The target is DNA gyrase subunit A from Micrococcaceae, possibly a single domain of it, part of the enzyme that supercoils bacterial DNA. Its site is almost entirely helical, mixing aliphatic side chains with many acidic and a few basic ones.

Target sequence: MTPEEELQNQRETLMILEVIIQAIDRHEEVFQAIENTESHVEALAALKELLGVGDMRARVVLDMQVRRFTVSERRNVEEQISLLKQEIGALD

Starting antibody Fv: VH: QVQLQQSGAELVRAGSSVKMSCKASGYTYIFPAINWVKQRPGQGLEWIGYIDLYKGITSYNEKFKGKTTLTVDRSSSTAYMQLRSLTSEDAAVYFCARQPVYSPLVPIYLFDSWGQGTTLTVSS VL: DIQMTQTTSSLSASLGDRVTISCRASQDIYERVNWYQQKPDGTVKLLIYYTDSLQSGVPSRFSGSGSGTDYSLTISNLEHEDIATYFCQQFGGSPVTFGGGTKLEIK

Predicted starting complex, target first:
Amino acid sequence: MTPEEELQNQRETLMILEVIIQAIDRHEEVFQAIENTESHVEALAALKELLGVGDMRARVVLDMQVRRFTVSERRNVEEQISLLKQEIGALD
Amino acid sequence: QVQLQQSGAELVRAGSSVKMSCKASGYTYIFPAINWVKQRPGQGLEWIGYIDLYKGITSYNEKFKGKTTLTVDRSSSTAYMQLRSLTSEDAAVYFCARQPVYSPLVPIYLFDSWGQGTTLTVSS
Amino acid sequence: DIQMTQTTSSLSASLGDRVTISCRASQDIYERVNWYQQKPDGTVKLLIYYTDSLQSGVPSRFSGSGSGTDYSLTISNLEHEDIATYFCQQFGGSPVTFGGGTKLEIK
């Protein structure tokens, strides 16, 4: 894998981690957006609109395991984001 | 170059154990998980399990519990897989693969980088 | 375990063709599907993740689609380098499972 390919992979990973945090921070809006939808397709459309994201990141949000939310897990994701941003900056 | 470098081919007698390695070259952040995959001719690909390189947390496919032990040496960015009580069923190519998004909240099992594979042959 | 079935084990096509490789899950997996290419030398690389997201460095002639239990990989403008075996992989349930593979050959 070339350094350019790894940089792009790291940017994609960052986008996934950031949408997880966005969804945690906006969890009430997320549940409100999807609670009356009648299908997986409608739920994805609602999340894309709410969060301003495409299909892949909306799927990530829809796949979150709500019962596993903890302050420690949020902190772990934030730590991953911080380290990844440093690495992206070093490769750039 | 970012790559996973696996140890060389192994020829091992049935009943014994083998330990193979997967070294992450060019890794610079500390939260990837390494997954292991078995490939036998005609059997396709079987997921064995993963190990977190940061904390050493493991998860195993039930089919491989008792057969396999996953460990990590974080200082060398090297993951290890030990197979015990070898039989002809264990003869295969074994891959390690990186899982770049590691989160218990969203279990995304995508493998964006694969090692070259380690061929295991078991002699009677 | 969720079974991933690739009913076509071998496929023959000509340069420049469009080919589609199918994969069926034993239950709905909500687009949690990745596609991998294994070259004849045994090397494996990720092509498509989450059904239709193209991996960095993969030519745009590769695309993915599907929903529910039915998923596919499409290769347009087939090239010599596309000679390989293609695997789908689900992450809709534990354990992770793979399809049996579809070997692509060029006539």

Structures and outcomes alike were computed, so every effect on binding is a plausible estimate rather than a measurement. Numbering is sequential along each chain; binder residues are marked VH or VL, and unmarked residues belong to the target.

## Trial 1: VH Y29N and F31Q

With VH Y29N and F31Q, predicted binding held steady. VH Tyr29 had rested on Leu84, whereas the asparagine met Leu83 and made a backbone hydrogen bond to Glu87. VH position 31 traded Glu79 and Gln80 for Leu83. The new contacts apparently offset the old, and neither change was kept.

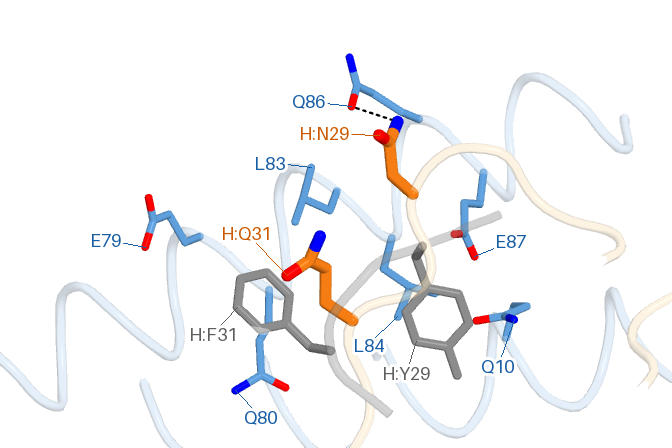
VH Y29N and F31Q near Gln80, Leu83, Leu84 and Glu87, with old side chains gray, new ones orange and target residues blue. Here and below, any dashes link polar atoms that lie close in one sampled model; the description keeps to bonds found in a majority of the models.

## Trial 2: VH F31Y

The VH F31Y mutant looked like a wash in the prediction. The ring stayed against Gln80 and exchanged Glu79 for Leu83. Its added hydroxyl found no hydrogen-bond partner on the target, and phenylalanine remained.

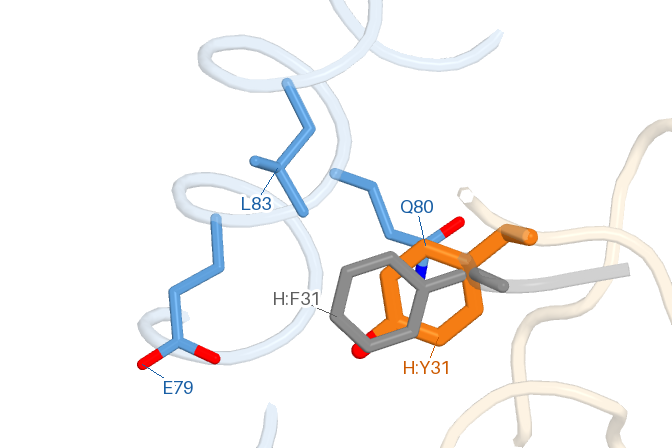
VH F31Y beside Glu79, Gln80 and Leu83.

## Trial 3: VL Y30H

Introducing VL Y30H left predicted affinity essentially unchanged. Either ring lay against His40, suggesting that a smaller aromatic could serve here, although VH Pro107 lost touch with Gln65. The change was not adopted.

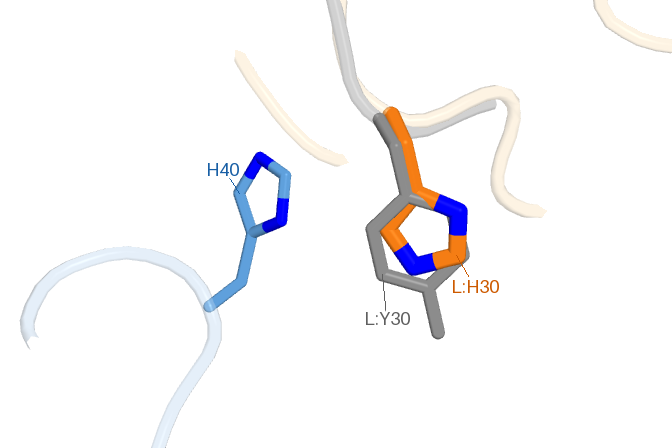
VL Y30H beside His40.

## Trial 4: VL Y50S and S56G

Against the working design, the VL Y50S and S56G variant lost heavily on predicted affinity. VL Tyr50 had covered Met56, Arg59 and Val60, hydrogen-bonding to Asp63 and, through its backbone, to Arg59. VL Ser56 had touched Gln8. The variant could not be placed reliably on the target and was dropped. Removing the broad tyrosine ring was the likelier cause, but the changes were not tested separately.

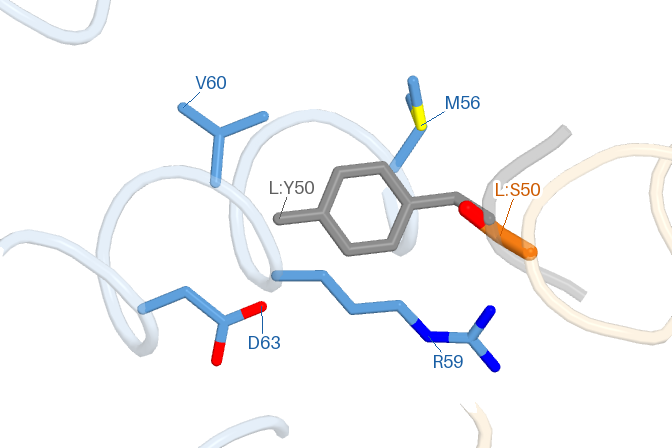
VL Y50S with Met56, Arg59, Val60 and Asp63.

## Trial 5: VL D52G

VL D52G left the modelled complex about as stable as before. The aspartate had formed a salt bridge with Arg59 while sitting near the like-charged Asp55. Glycine made no lasting contact, so losing attraction and repulsion together may have cancelled out. Some neighboring contacts with His40 and Arg59 also lapsed, and aspartate stayed.

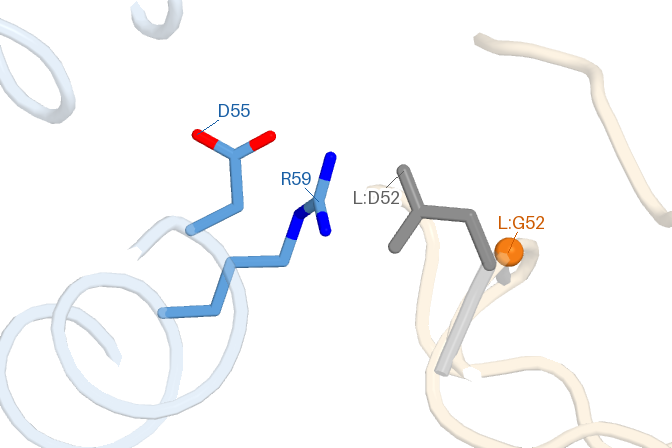
VL D52G near Asp55 and Arg59.

## Trial 6: VH F31Y and VL R32K

Predicted binding was steady with VH F31Y and VL R32K together. The tyrosine again met Gln80 and Leu83, while lysine preserved arginine's packing and salt bridge with Asp63. Elsewhere, VH Tyr29 left Leu84 and VH Asp112 approached the like-charged Glu6. The pair was not carried forward.

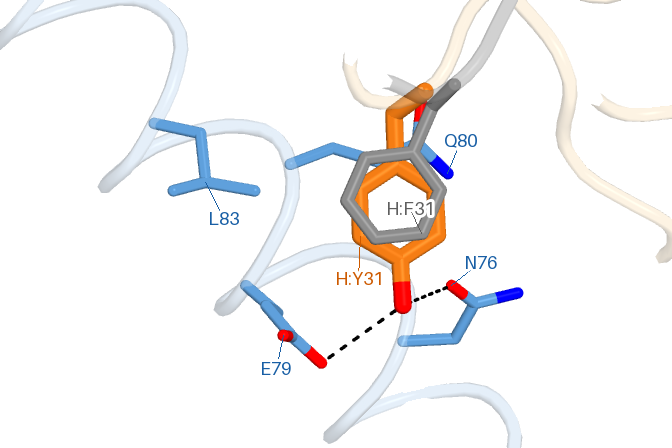
VH F31Y with Asn76, Glu79, Gln80 and Leu83.

## Trial 7: VH Y29F

As modelled, the VH Y29F mutant looked no better or worse. Tyrosine had leaned on Leu84, whereas phenylalanine held no consistent contact, suggesting that this packing contributed little. The working design kept tyrosine.

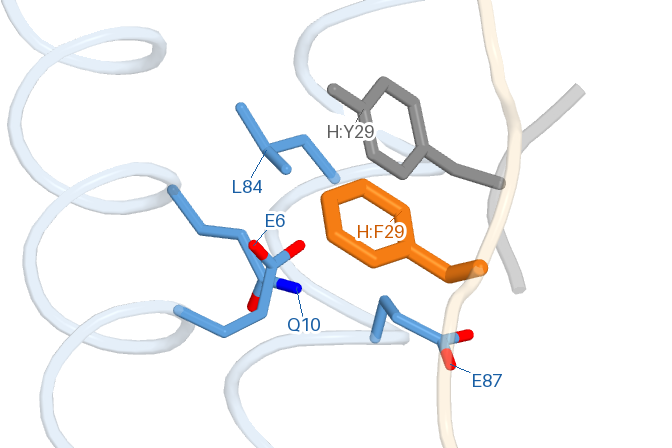
VH Y29F near Glu6, Gln10, Leu84 and Glu87.

## Trial 8: VH P104S

Introducing VH P104S increased predicted affinity. In CDR-H3, proline had simply rested against Glu73; serine hydrogen-bonded to it and contacted Arg68. A hydrogen-bond donor plausibly suited this charged patch better than proline, which has none. Although VH Thr28 lost its hydrogen bond to Glu87, the change entered the working design.

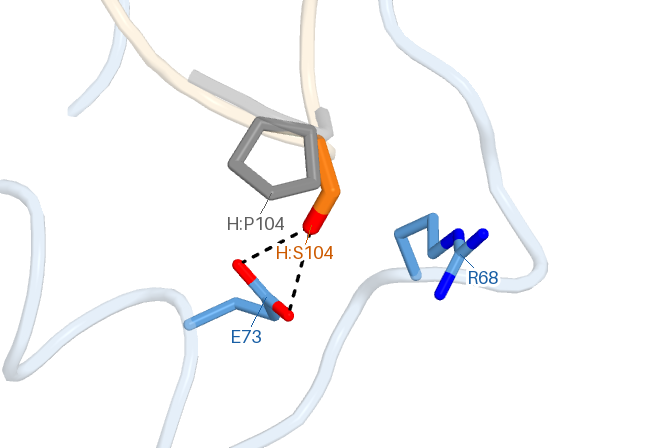
VH P104S beside Arg68 and Glu73.

## Trial 9: VL E31L and Y50V

The VL E31L and Y50V variant fell far behind the working design on predicted affinity. VL Glu31 had offered a hydrogen bond to His40 and a salt bridge to Arg59, while VL Tyr50 spanned Met56, Arg59, Val60 and Asp63. Aliphatic side chains could not reproduce the polar interactions, and no dependable binding pose emerged. The rejected pair again pointed to VL Tyr50 without isolating it.

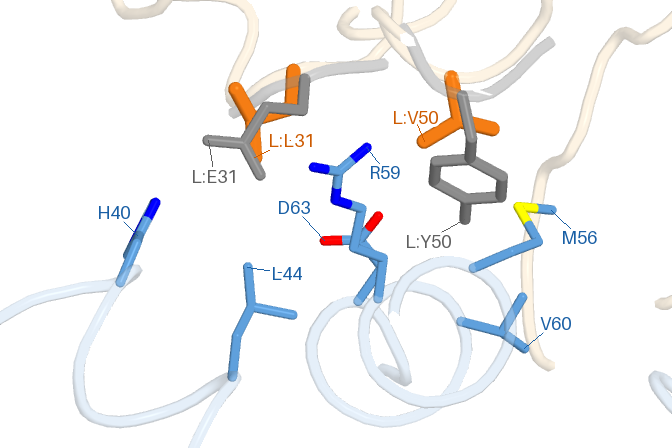
VL E31L and Y50V with His40, Met56, Arg59, Val60 and Asp63.

## Trial 10: VH Y27R

VH Y27R destabilized the modelled complex and was discarded. Neither residue held a steady target contact. VH Pro107 left Gln65, while hydrogen bonds appeared from VH Asp112 to Asn9 and from VL Ser56 to the Glu5 backbone. These shifts did not clearly explain the loss.

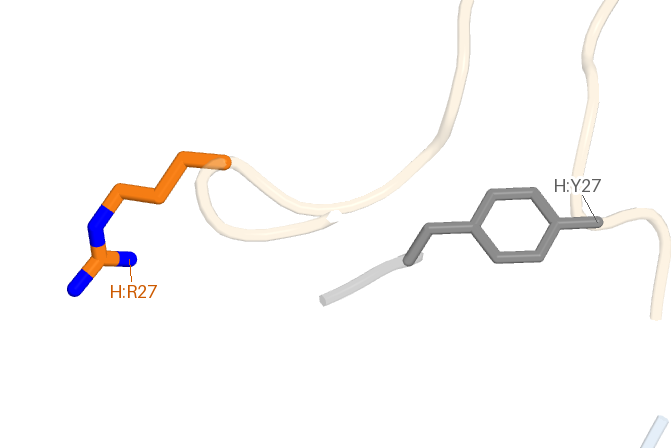
VH Y27R, with the old binder laid onto the new pose and no target residue close enough to draw.

## Trial 11: VH V106W and VL E31Y

The mutant carrying VH V106W and VL E31Y looked like an improvement in the prediction. VH Val106 had contacted Ile20, Val60, Asp63 and Met64; tryptophan instead lay across Thr13, Ile16 and Leu17, a largely nonpolar helical surface suited to a broad ring. VL Tyr31 replaced glutamate's hydrogen bond and salt bridge with packing against the same His40 and Arg59.

CDR-H1 also gained contacts with Leu84, Gln86 and Glu87, while other CDR-H3 residues gave up contacts with Ile16, Arg68 and Gln80. Both changes were kept, though neither could be credited alone.

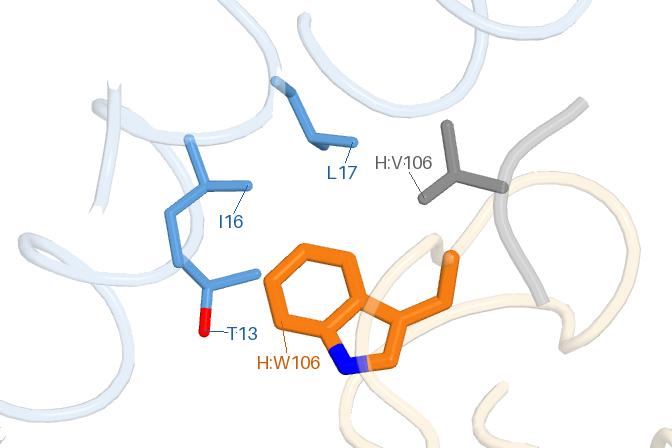
VH V106W with Thr13, Ile16 and Leu17, the old binder laid onto the new pose.

## Trial 12: VH Y27D

With VH Y27D, predicted binding worsened sharply. Tyrosine had only grazed Glu6, Gln10 and Glu87. Aspartate hydrogen-bonded to Gln10 but brought negative charge close to both glutamates, and VH Thr28 and VH Tyr29 lost their backbone hydrogen bonds to Glu87. Repulsion probably contributed, although arginine's earlier loss suggested that the tyrosine itself mattered, perhaps for loop shape. It was retained.

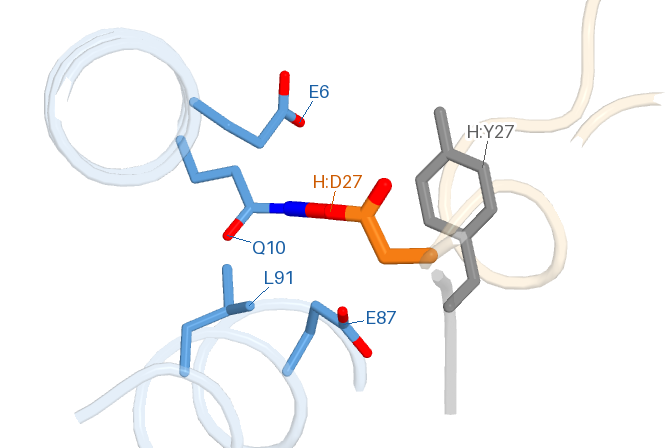
VH Y27D near Glu6, Gln10, Glu87 and Leu91.

## Trial 13: VL R32W

Introducing VL R32W greatly decreased predicted affinity. Tryptophan touched Arg59, Val60 and Asp63 and hydrogen-bonded to Asp63, but arginine's salt bridge was gone. VH Trp106 gained contacts nearby, while others at Thr13 and Glu87 disappeared. Extra packing apparently could not replace the charge pairing, and the change was rejected.

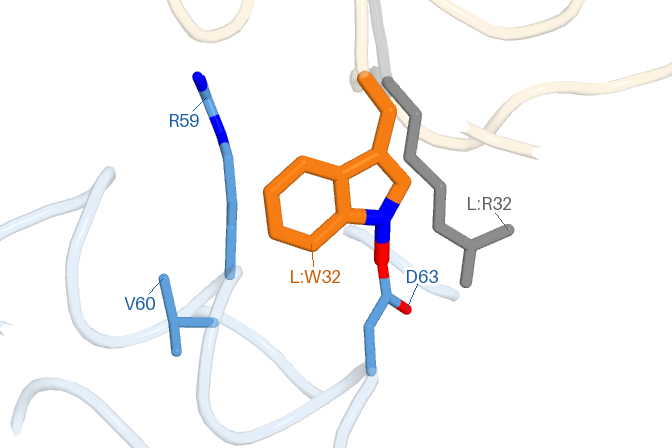
VL R32W with Arg59, Val60 and Asp63.

## Trial 14: VH I30K

Against the working design, VH I30K lost on predicted affinity. Isoleucine had nestled against Leu83, Leu84 and Glu87, with a backbone hydrogen bond to Glu87. Lysine made no lasting contact, and VH Leu105 came away from Asn76 and Gln80. The leucine patch seemed to prefer a nonpolar partner, so isoleucine stayed.

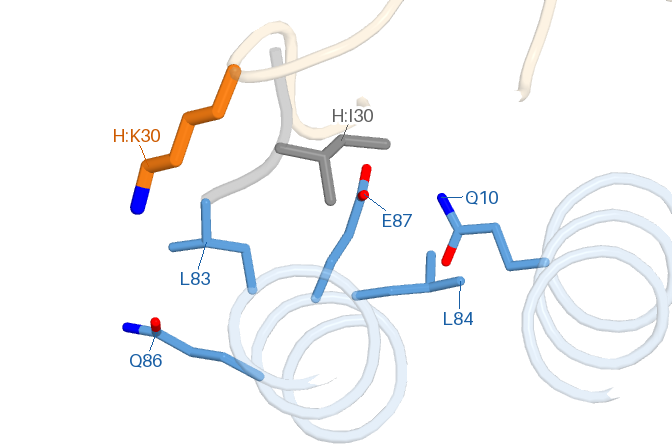
VH I30K near Leu83, Leu84, Gln86 and Glu87.

## Trial 15: VH K55N

VH K55N made the computed complex less stable and was set aside. This CDR-H2 lysine had merely brushed Asn76, and asparagine held no regular contact. CDR-H1 lost backbone hydrogen bonds to Glu87 and packing against Gln86, suggesting an indirect effect that the local contacts did not explain.

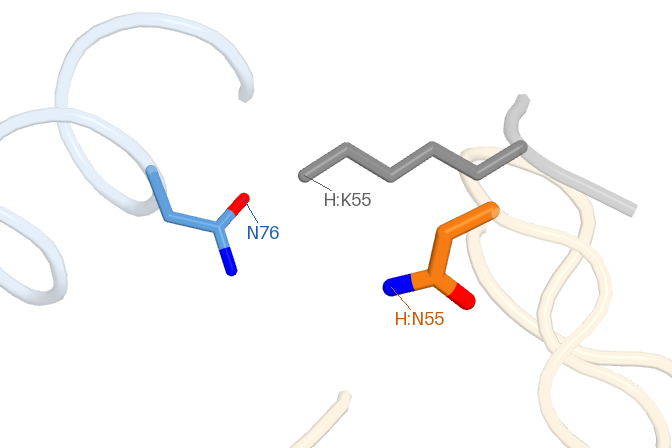
VH K55N near Asn76.

## Trial 16: VL R32K

With VL R32K alone, predicted binding improved, and the change was kept. Lysine retained the packing and salt bridge with Asp63, while VL Tyr50 lost a hydrogen bond to the Arg59 backbone, so the contacts did not explain the gain. The same change had tied in trial 6, alongside VH F31Y and in an earlier design, suggesting that its value depended on context.

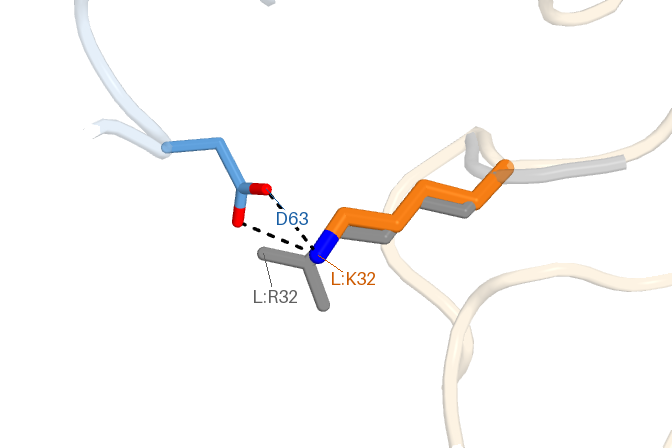
VL R32K beside Asp63.

## Trial 17: VH I30D

The VH I30D mutant looked like a step backward in the prediction and was not kept. Aspartate gave up isoleucine's contacts with Leu83, Leu84 and Glu87, and its neighbors lost their backbone hydrogen bonds to Glu87. Since both charges fared worse here, lost hydrophobic packing was a likelier explanation than repulsion alone.

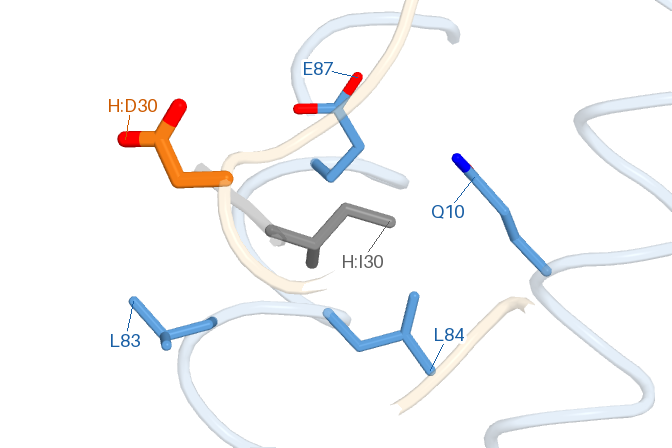
VH I30D near Gln10, Leu83, Leu84 and Glu87.

## The final design

The best design carried VH P104S and V106W with VL E31Y and R32K. It was predicted to bind far better than the start, with a confidently modelled interface.

Final sequence: VH: QVQLQQSGAELVRAGSSVKMSCKASGYTYIFPAINWVKQRPGQGLEWIGYIDLYKGITSYNEKFKGKTTLTVDRSSSTAYMQLRSLTSEDAAVYFCARQPVYSSLWPIYLFDSWGQGTTLTVSS VL: DIQMTQTTSSLSASLGDRVTISCRASQDIYYKVNWYQQKPDGTVKLLIYYTDSLQSGVPSRFSGSGSGTDYSLTISNLEHEDIATYFCQQFGGSPVTFGGGTKLEIK

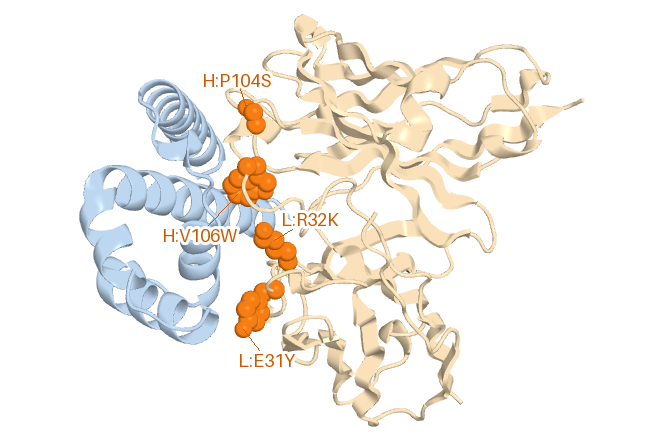
The final complex, with the target pale blue, the binder pale orange and the changed side chains as orange spheres.

## What the target wants

The predictions favored aromatic and aliphatic packing across the helices. VL Tyr50 covered Met56, Arg59 and Val60, and both paired changes that removed it fared badly. In CDR-H3, VH Trp106 lay on Thr13, Ile16 and Leu17, with VH Pro107 and VH Ile108 reaching Val60. The tryptophan was favored jointly with VL Tyr31 against His40 and Arg59. VH position 30 suited a nonpolar side chain on Leu83 and Leu84, with the surrounding backbone hydrogen-bonded to Glu87.

Among polar contacts, the predictions favored a small hydrogen-bond donor at VH position 104 for Glu73 and a positive charge at VL position 32 for Asp63, preferably lysine in the final setting. VH positions 29 and 31 and VL positions 30 and 52 tolerated the changes tried in the starting design, without gain. The predictions argued against charge at VH positions 27 and 30, asparagine in place of VH Lys55, shrinking VL Tyr50, and trading the Asp63 salt bridge for bulk.